User: The target is a gammaproteobacterial protein containing a gamma-butyrobetaine hydroxylase-like N-terminal domain.

Target sequence: MQPKTKPTDIILHNQSRTLELLFDNGERFQLPWEYLRVFSPSKEVRARFGKDRILVLDKQDVVLEKIKPIGNYAVKLYFSDGHNSGLYDWRFLYELGINQASYWQEHLDRVAQLDN

Starting nanobody: EVQLVESGGGLVQPGGSLRLSCAASGFTFSGNIYIHWVRRAPGKGEELVARIAISSGSTYYADSVKGRFTISADISKNTAYLQMNSLRVEDTAVYYCARTIVEYFGGLRIIYFDHWGQGTLVTVSS

Predicted starting complex, target first:
């Protein structure tokens, strides 16, 4: 079941390097900029079948510089490394919020496997 | 070269008062700008203490400080203030002044905390 909720507030926090999302259903998420960059939905990053997803590394210092609304359904995020090809629709942002802990653990597990 | 410089912090006893200042340079207090006071206690995250909308003078206060703290701005001096009265030990924190820009897109607000001061320490102790 995909929620039809949408954000009412998107807040860029420079100090904590997070994007805060307040959805109209009352849910609130605080997503690190690195997390958003690592899980960018762009074709350069997103694999169609999971294991083909490009492992994005070394983004702990990336800055989210700009947020551009696209229609009434998404935002484009502009990162300091020049990445701006990801279109984050409201459904995907909600998915990122709900699954933050598990998705980040998946990323850390993949990074750890590079030593093998 | 946008800068925010906080001053006025220090050591004060419970029940005392302090007035914090936030001197701005590189921009003027005008337009769609908010000035925030945000605090960070040791081992804690950021807490919004107060904010003022420059264009309207509208204010907001956290429940923890309502009735004790007053935010204001002096446009002619390009400076915002936080008057803190009836201070408590739990008010001990580094206090930051921050500028925000707010953009509206239909029913969506996008809020940028784009500049921060270096902070001023307030210690409330007997």
């Amino acid at each position: 079941m995909q929620p039809k909720t949408k954000p009412t507030d998107i807040i860029l926090h420079n100090q904590s390097r997070t994007l805060e999302l307040l959805f109209d259903n009352g849910e609130r998420f605080q997503l690190p900029w690195e997390y958003l960059r690592v899980f960018s939905p762009s074709k350069e990053v997103r694999a169609r079948f999971g294991k083909d997803r490009i492992l994005v590394l070394d983004k702990q210092d990336v800055v989210l510089e700009k947020i551009k609304p696209i229609g009434n359904y998404a935002v484009k995020l502009y990162f300091s490394d020049g990445h701006n090809s990801g279109l984050y629709d409201w459904r995907f942002l909600y998915e990122l919020g709900i699954n933050q802990a598990s998705y980040w653990q998946e990323h850390l597990d993949r990074v750890a496997q590079l030593d093998n | 070269e946008v800068q925010l410089v906080e001053s006025g912090g220090g050591l004060v006893q419970p029940g005392g008062s302090l007035r914090l200042s936030c001197a701005a340079s590189g921009f003027t207090f005008s337009g769609n700008i908010y000035i925030h006071w945000v605090r960070r206690a040791p081992g804690k995250g950021e807490e919004l203490v107060a904010r003022i909308a420059i264009s309207s003078g509208s204010t907001y206060y956290a429940d923890s400080v309502k009735g004790r703290f007053t935010i204001s701005a002096d446009i002619s001096k390009n400076t915002a203030y936080l008057q803190m009265n009836s201070l408590r030990v739990e008010d001990t924190a580094v206090y930051y002044c921050a500028r925000t820009i707010v953009e509206y897109f239909g029913g969506l607000r996008i809020i940028y905390f784009d500049h921060w001061g270096q902070g001023t320490l307030v210690t409330v102790s007997s």

Where is the site?

Reply: It centres on the target strand from Thr8 to His13, with Ile67, Pro69 and Trp90 nearby. The nanobody's CDR3 loop pairs with that strand through backbone hydrogen bonds. Every structure and binding outcome here is predicted, and nothing is measured. Numbering is sequential along each chain, not by an antibody scheme. Replacements are always in the nanobody, and each design is built on and compared with the reference, the best so far.

User: What does p.Leu108Tyr + p.Ile110Phe + p.Tyr112Gln do?

Reply: Leu108 nestles against target residues Pro7 to Ile10 and Trp90, and Ile110 against Ile67 and Pro69. Tyr112 meets target Leu12 and hydrogen-bonds to Ile67's backbone. The design ranks far lower and cannot be placed reliably. The new rings may crowd the site.

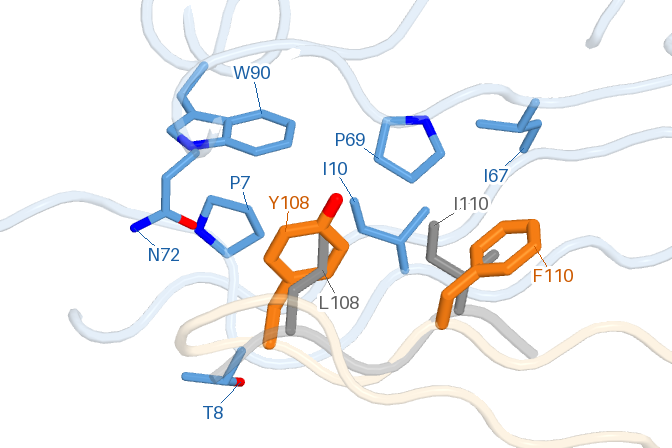
Replacements p.Leu108Tyr + p.Ile110Phe near target Pro69 and Trp90, with old side chains gray, new ones orange and target residues blue. These views use one predicted model apiece and draw its polar contacts as dashes; the text goes by what most predictions agree on, which may be fewer bonds.

User: And p.Arg109Tyr + p.Ile111Leu + p.Tyr112His?

Reply: Arg109 and Ile111 pair with the target strand, their side chains forming a salt bridge with Asp9 and touching Ile11, respectively. Tyr112 spans target Leu12 and Ile67. This design is predicted to bind worse. Its position is uncertain, so contacts cannot explain why.

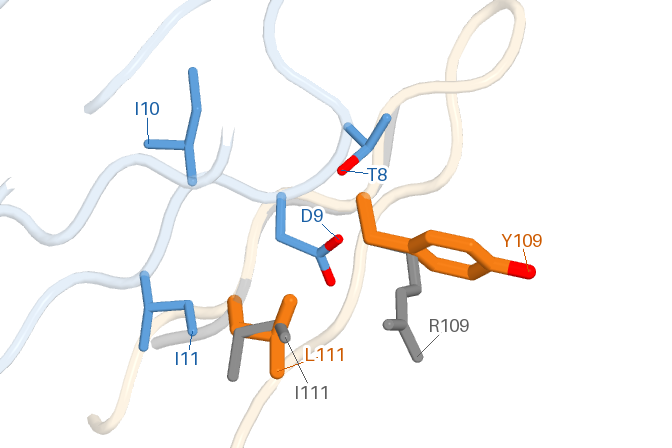
Replacements p.Arg109Tyr + p.Ile111Leu beside target Asp9 and Ile11.

User: What about p.Leu108Phe + p.Ile110Trp?

Reply: Both original side chains rest on hydrophobic target residues, including Trp90 and Ile67. The pair of replacements is expected to reduce affinity sharply. No dependable arrangement emerges, and aromatic bulk may again be too much at either position.

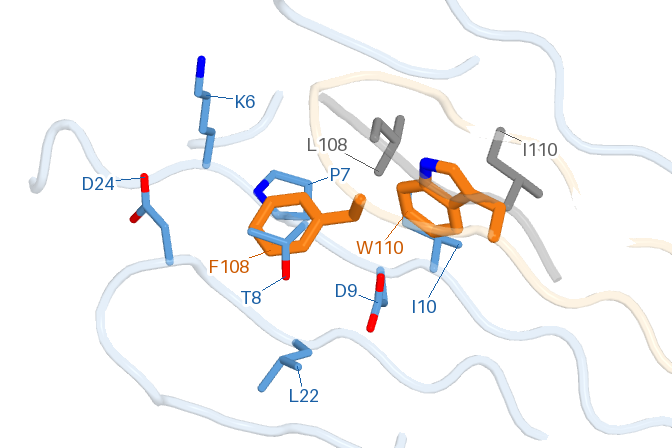
Replacements p.Leu108Phe + p.Ile110Trp, overlaid on the reference pose, near target Pro7 and Ile10.

User: How does p.Leu108Pro + p.Arg109Tyr + p.Tyr112Ile fare?

Reply: Leu108 and Arg109 both contact target Asp9, while Tyr112 bonds to target Ile67. The design ranks lower. Strand pairing survives, but Pro108 and Tyr109 leave Asp9, and Ile112 touches Leu12 and Ile67 with no hydroxyl to offer. Nanobody Trp116 also loses target Gln15. These losses probably outweigh a new salt bridge from nanobody Arg51 to Asp9.

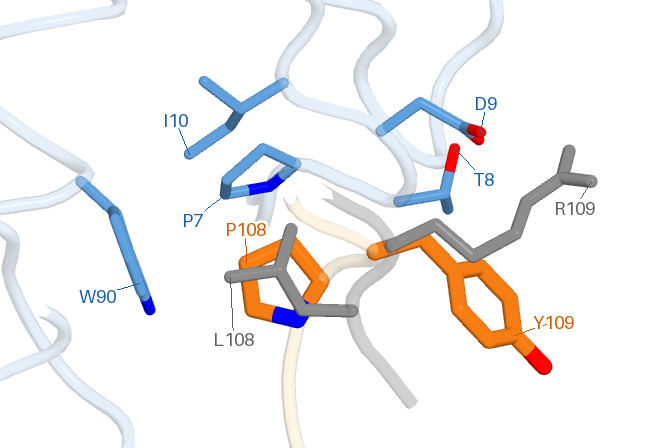
Replacements p.Leu108Pro + p.Arg109Tyr with target Asp9 and Trp90.

User: What follows from p.Arg109Pro + p.Ile110Ala + p.Tyr112Trp?

Reply: Arg109's backbone bonds to target Thr8 and Ile10, and the other two contact target Ile67. Predicted binding is much worse, with no trustworthy placement. Proline lacks the amide hydrogen used in strand pairing, a plausible cause, though alanine also removes hydrophobic surface.

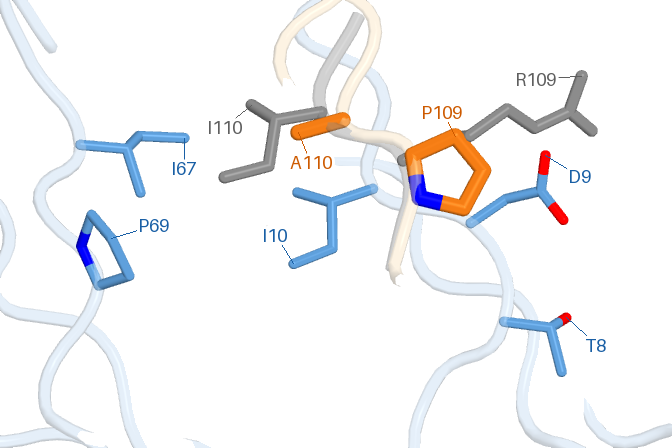
Replacements p.Arg109Pro + p.Ile110Ala near target Thr8, Ile10 and Ile67.

User: And p.Ile110Trp + p.Tyr112Trp + p.Asp114Tyr?

Reply: Ile110 and Tyr112 cover target Leu12, Ile67 and Pro69, while Asp114 grazes target Asn14. This ranks far lower. The complex is unresolved, but two tryptophans may overfill that patch.

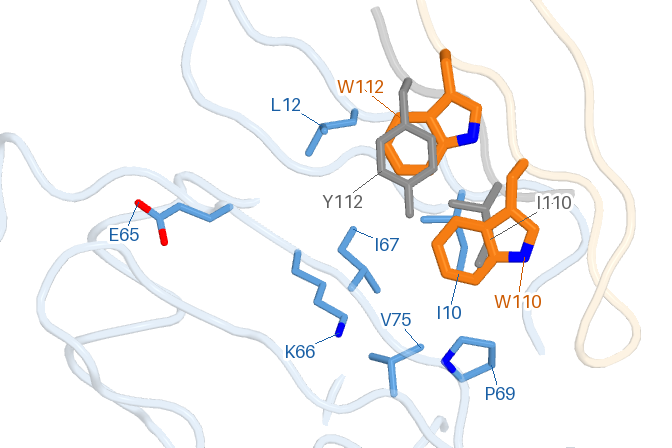
Replacements p.Ile110Trp + p.Tyr112Trp with target Leu12, Ile67 and Pro69.

User: What about p.Tyr34Gln + p.Phe105Tyr + p.Phe113Ile?

Reply: Tyr34, in CDR1, has no consistent target contact. Phe105 leans on target Pro69, and Phe113 on Ile11 and His13. The design is predicted to bind better and becomes the reference. Tyr105 keeps Pro69. Ile113 keeps Ile11, leaves His13 and pairs with the backbone of target Asn14 as well as Leu12. Isoleucine's preference for strands may help, though its contribution is not isolated.

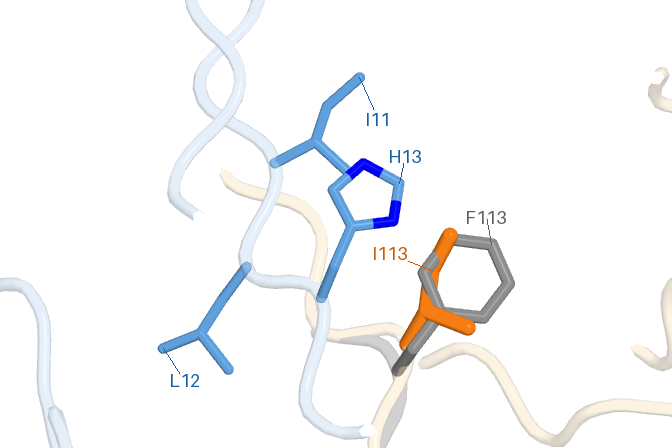
Replacement p.Phe113Ile beside target Ile11, Leu12 and His13.

User: How about p.Tyr105Asp + p.Arg109Gly + p.Ile111Val?

Reply: The existing side chains meet target Pro69, Asp9 and Ile11, respectively. Expected affinity falls steeply, and the binding geometry is unclear. Glycine may loosen the paired strand, while aspartate puts a charge where a ring suits proline's nonpolar surface.

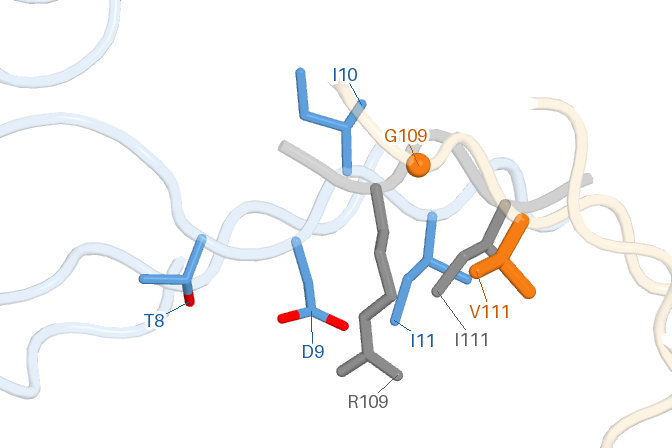
Replacements p.Arg109Gly + p.Ile111Val near target Asp9 and Ile11.

User: What does p.Arg109Tyr + p.Ile111Leu + p.Asp114Thr do?

Reply: Arg109 and Ile111 engage target Asp9 and Ile11, and in this reference Asp114's backbone bonds to target Asn14. The ranking is essentially unchanged, so the reference stays. Tyr109 and Leu111 preserve strand pairing and side-chain packing, while Thr114 only brushes Asn14. The salt bridge thus seems dispensable here. The earlier design sharing two of these replacements may suffer from His112, although its background differs.

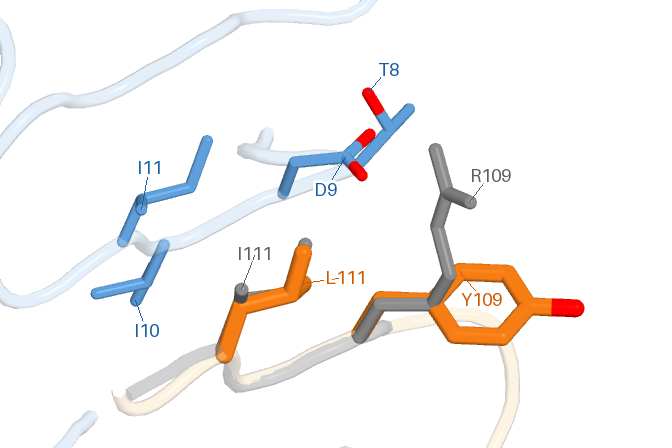
Replacements p.Arg109Tyr + p.Ile111Leu along target Thr8 to Ile11.

User: And p.Leu108Ile + p.Arg109Leu + p.Ile111Pro?

Reply: Leu108 sits by target Trp90, Arg109 by Asp9, and Ile111 bonds to the target backbone at Ile10 and Leu12. The design is predicted to bind far worse. It finds no convincing position, plausibly because proline interrupts the pairing.

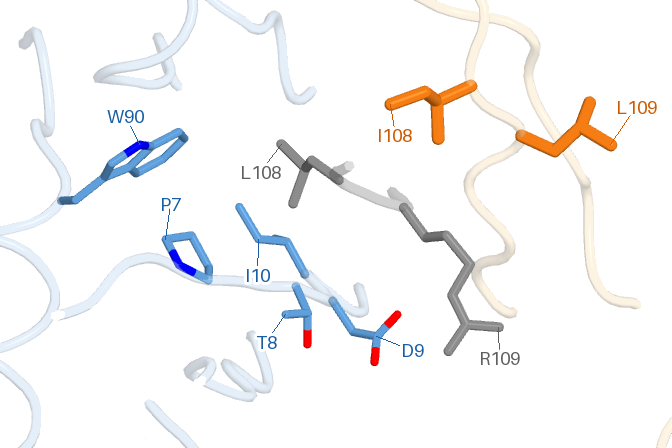
Replacements p.Leu108Ile + p.Arg109Leu, overlaid on the reference pose, near target Asp9 and Trp90.

User: What happens with p.Thr100Val + p.Arg109Asn?

Reply: Thr100, in CDR3, makes no lasting target contact, while Arg109 forms the salt bridge with target Asp9. This ranks higher and becomes the reference. Asn109 retains the pairing and hydrogen-bonds to Asp9, which nanobody Leu108 no longer touches. Valine might support the loop's shape, but either replacement could be responsible.

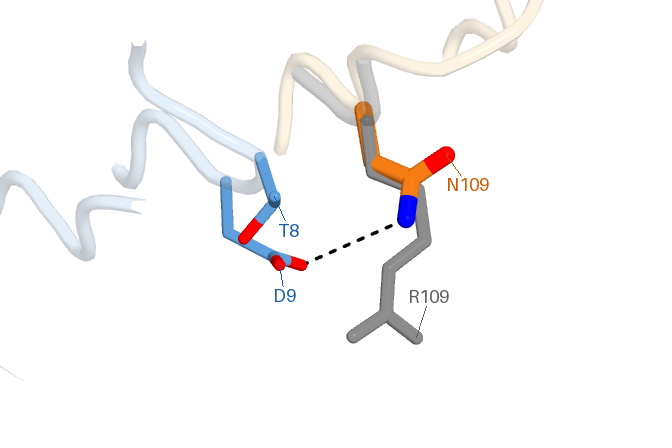
Replacement p.Arg109Asn beside target Thr8 and Asp9.

User: And p.Phe29Leu + p.Glu103Tyr + p.Asn109Arg?

Reply: Phe29, in CDR1, has no regular target partner. Glu103 skims target Ile67, and Asn109 bonds to target Asp9. The combination is expected to enhance affinity and is carried forward. Arg109 restores the salt bridge, and Leu108 regains Asp9. Neither Leu29 nor Tyr103 steadily contacts the target, so any benefit from them is presumably indirect.

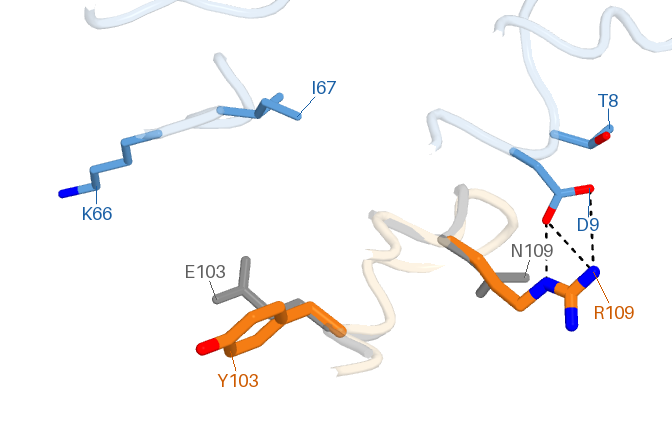
Replacements p.Glu103Tyr + p.Asn109Arg with target Asp9, Lys66 and Ile67.

User: What about p.Ile54Phe + p.Ser55Tyr + p.Ser56Asp?

Reply: These CDR2 residues lack stable target contacts. Predicted binding is about the same, and the reference stays. The new side chains gain none either, which probably explains the indifference.

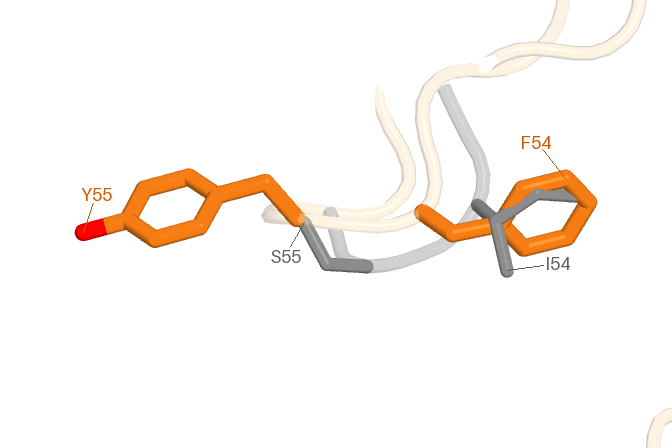
Replacements p.Ile54Phe + p.Ser55Tyr, with no target residue near enough to draw.

User: How does p.Gln34Tyr + p.Ile113Phe fare?

Reply: Gln34 has no persistent target contact, while Ile113 touches target Ile11 and pairs with Leu12 and Asn14. Restoring the starting residues ranks lower. Yet Phe113 keeps those contacts and adds target His13, and nanobody Tyr105 gains packing and a hydrogen bond with target Gly71. Contacts therefore do not explain the result, which supports Gln34 and Ile113 only as a pair.

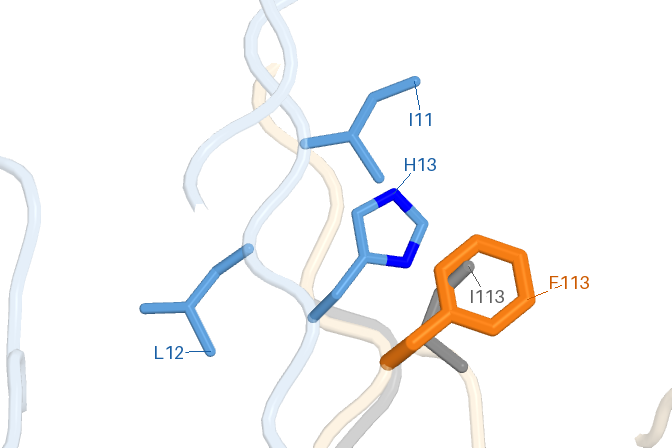
Replacement p.Ile113Phe beside target Ile11, Leu12 and His13.

User: And p.Leu108Asn + p.Ile110Met + p.Ile111Val?

Reply: The original side chains lie against target Trp90, Ile67 and Ile11, respectively. The design is predicted to bind much worse, without a reliable placement. Polar asparagine may be ill suited to leucine's largely hydrophobic niche, though the other replacements could contribute.

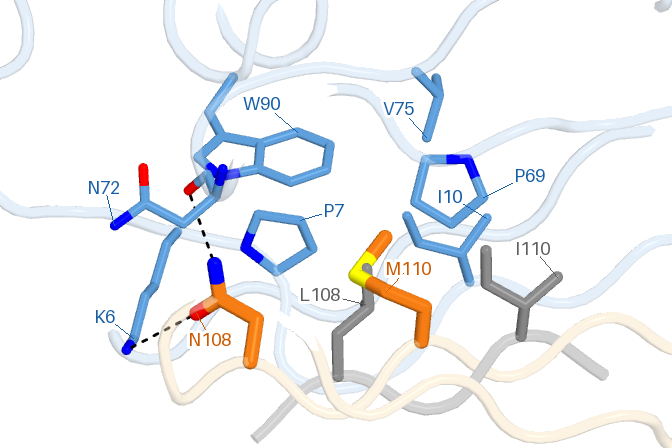
Replacements p.Leu108Asn + p.Ile110Met near target Ile10, Pro69 and Trp90.

User: Which design is best overall?

Reply: The one carrying p.Phe29Leu + p.Tyr34Gln + p.Thr100Val + p.Glu103Tyr + p.Phe105Tyr + p.Phe113Ile. It ranks far higher than the start and has a confidently predicted interface.

Final sequence: EVQLVESGGGLVQPGGSLRLSCAASGFTLSGNIQIHWVRRAPGKGEELVARIAISSGSTYYADSVKGRFTISADISKNTAYLQMNSLRVEDTAVYYCARVIVYYYGGLRIIYIDHWGQGTLVTVSS

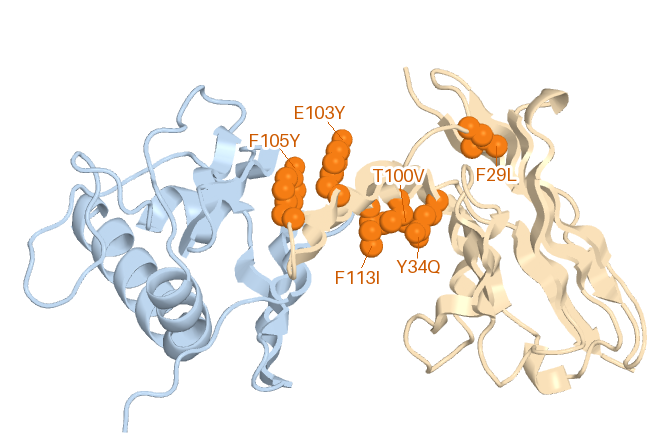
The final complex, with target pale blue, nanobody pale orange and side chains differing from the start as orange spheres.

User: What does this target want from a binder?

Reply: The predictions favor an extended CDR3 whose backbone at 109, 111 and 113 pairs with the target from Thr8 to Asn14. Medium-sized aliphatic side chains suit this arrangement: Leu108 by target Trp90, Ile110 by target Ile67 and Pro69, and Ile111 and Ile113 over target Ile11, with leucine apparently tolerated at 111. Tyr105 covers target Pro69, Tyr112 supplies both a ring and a hydrogen bond, and Trp116 meets target Gln15. Arg109 complements target Asp9, although asparagine and tyrosine can be accommodated.

The predictions argue against proline at 109 or 111, aromatic bulk at 108 or 110, a polar residue at 108, and replacing Tyr112. Each of these lessons is an inference from replacements made in combination.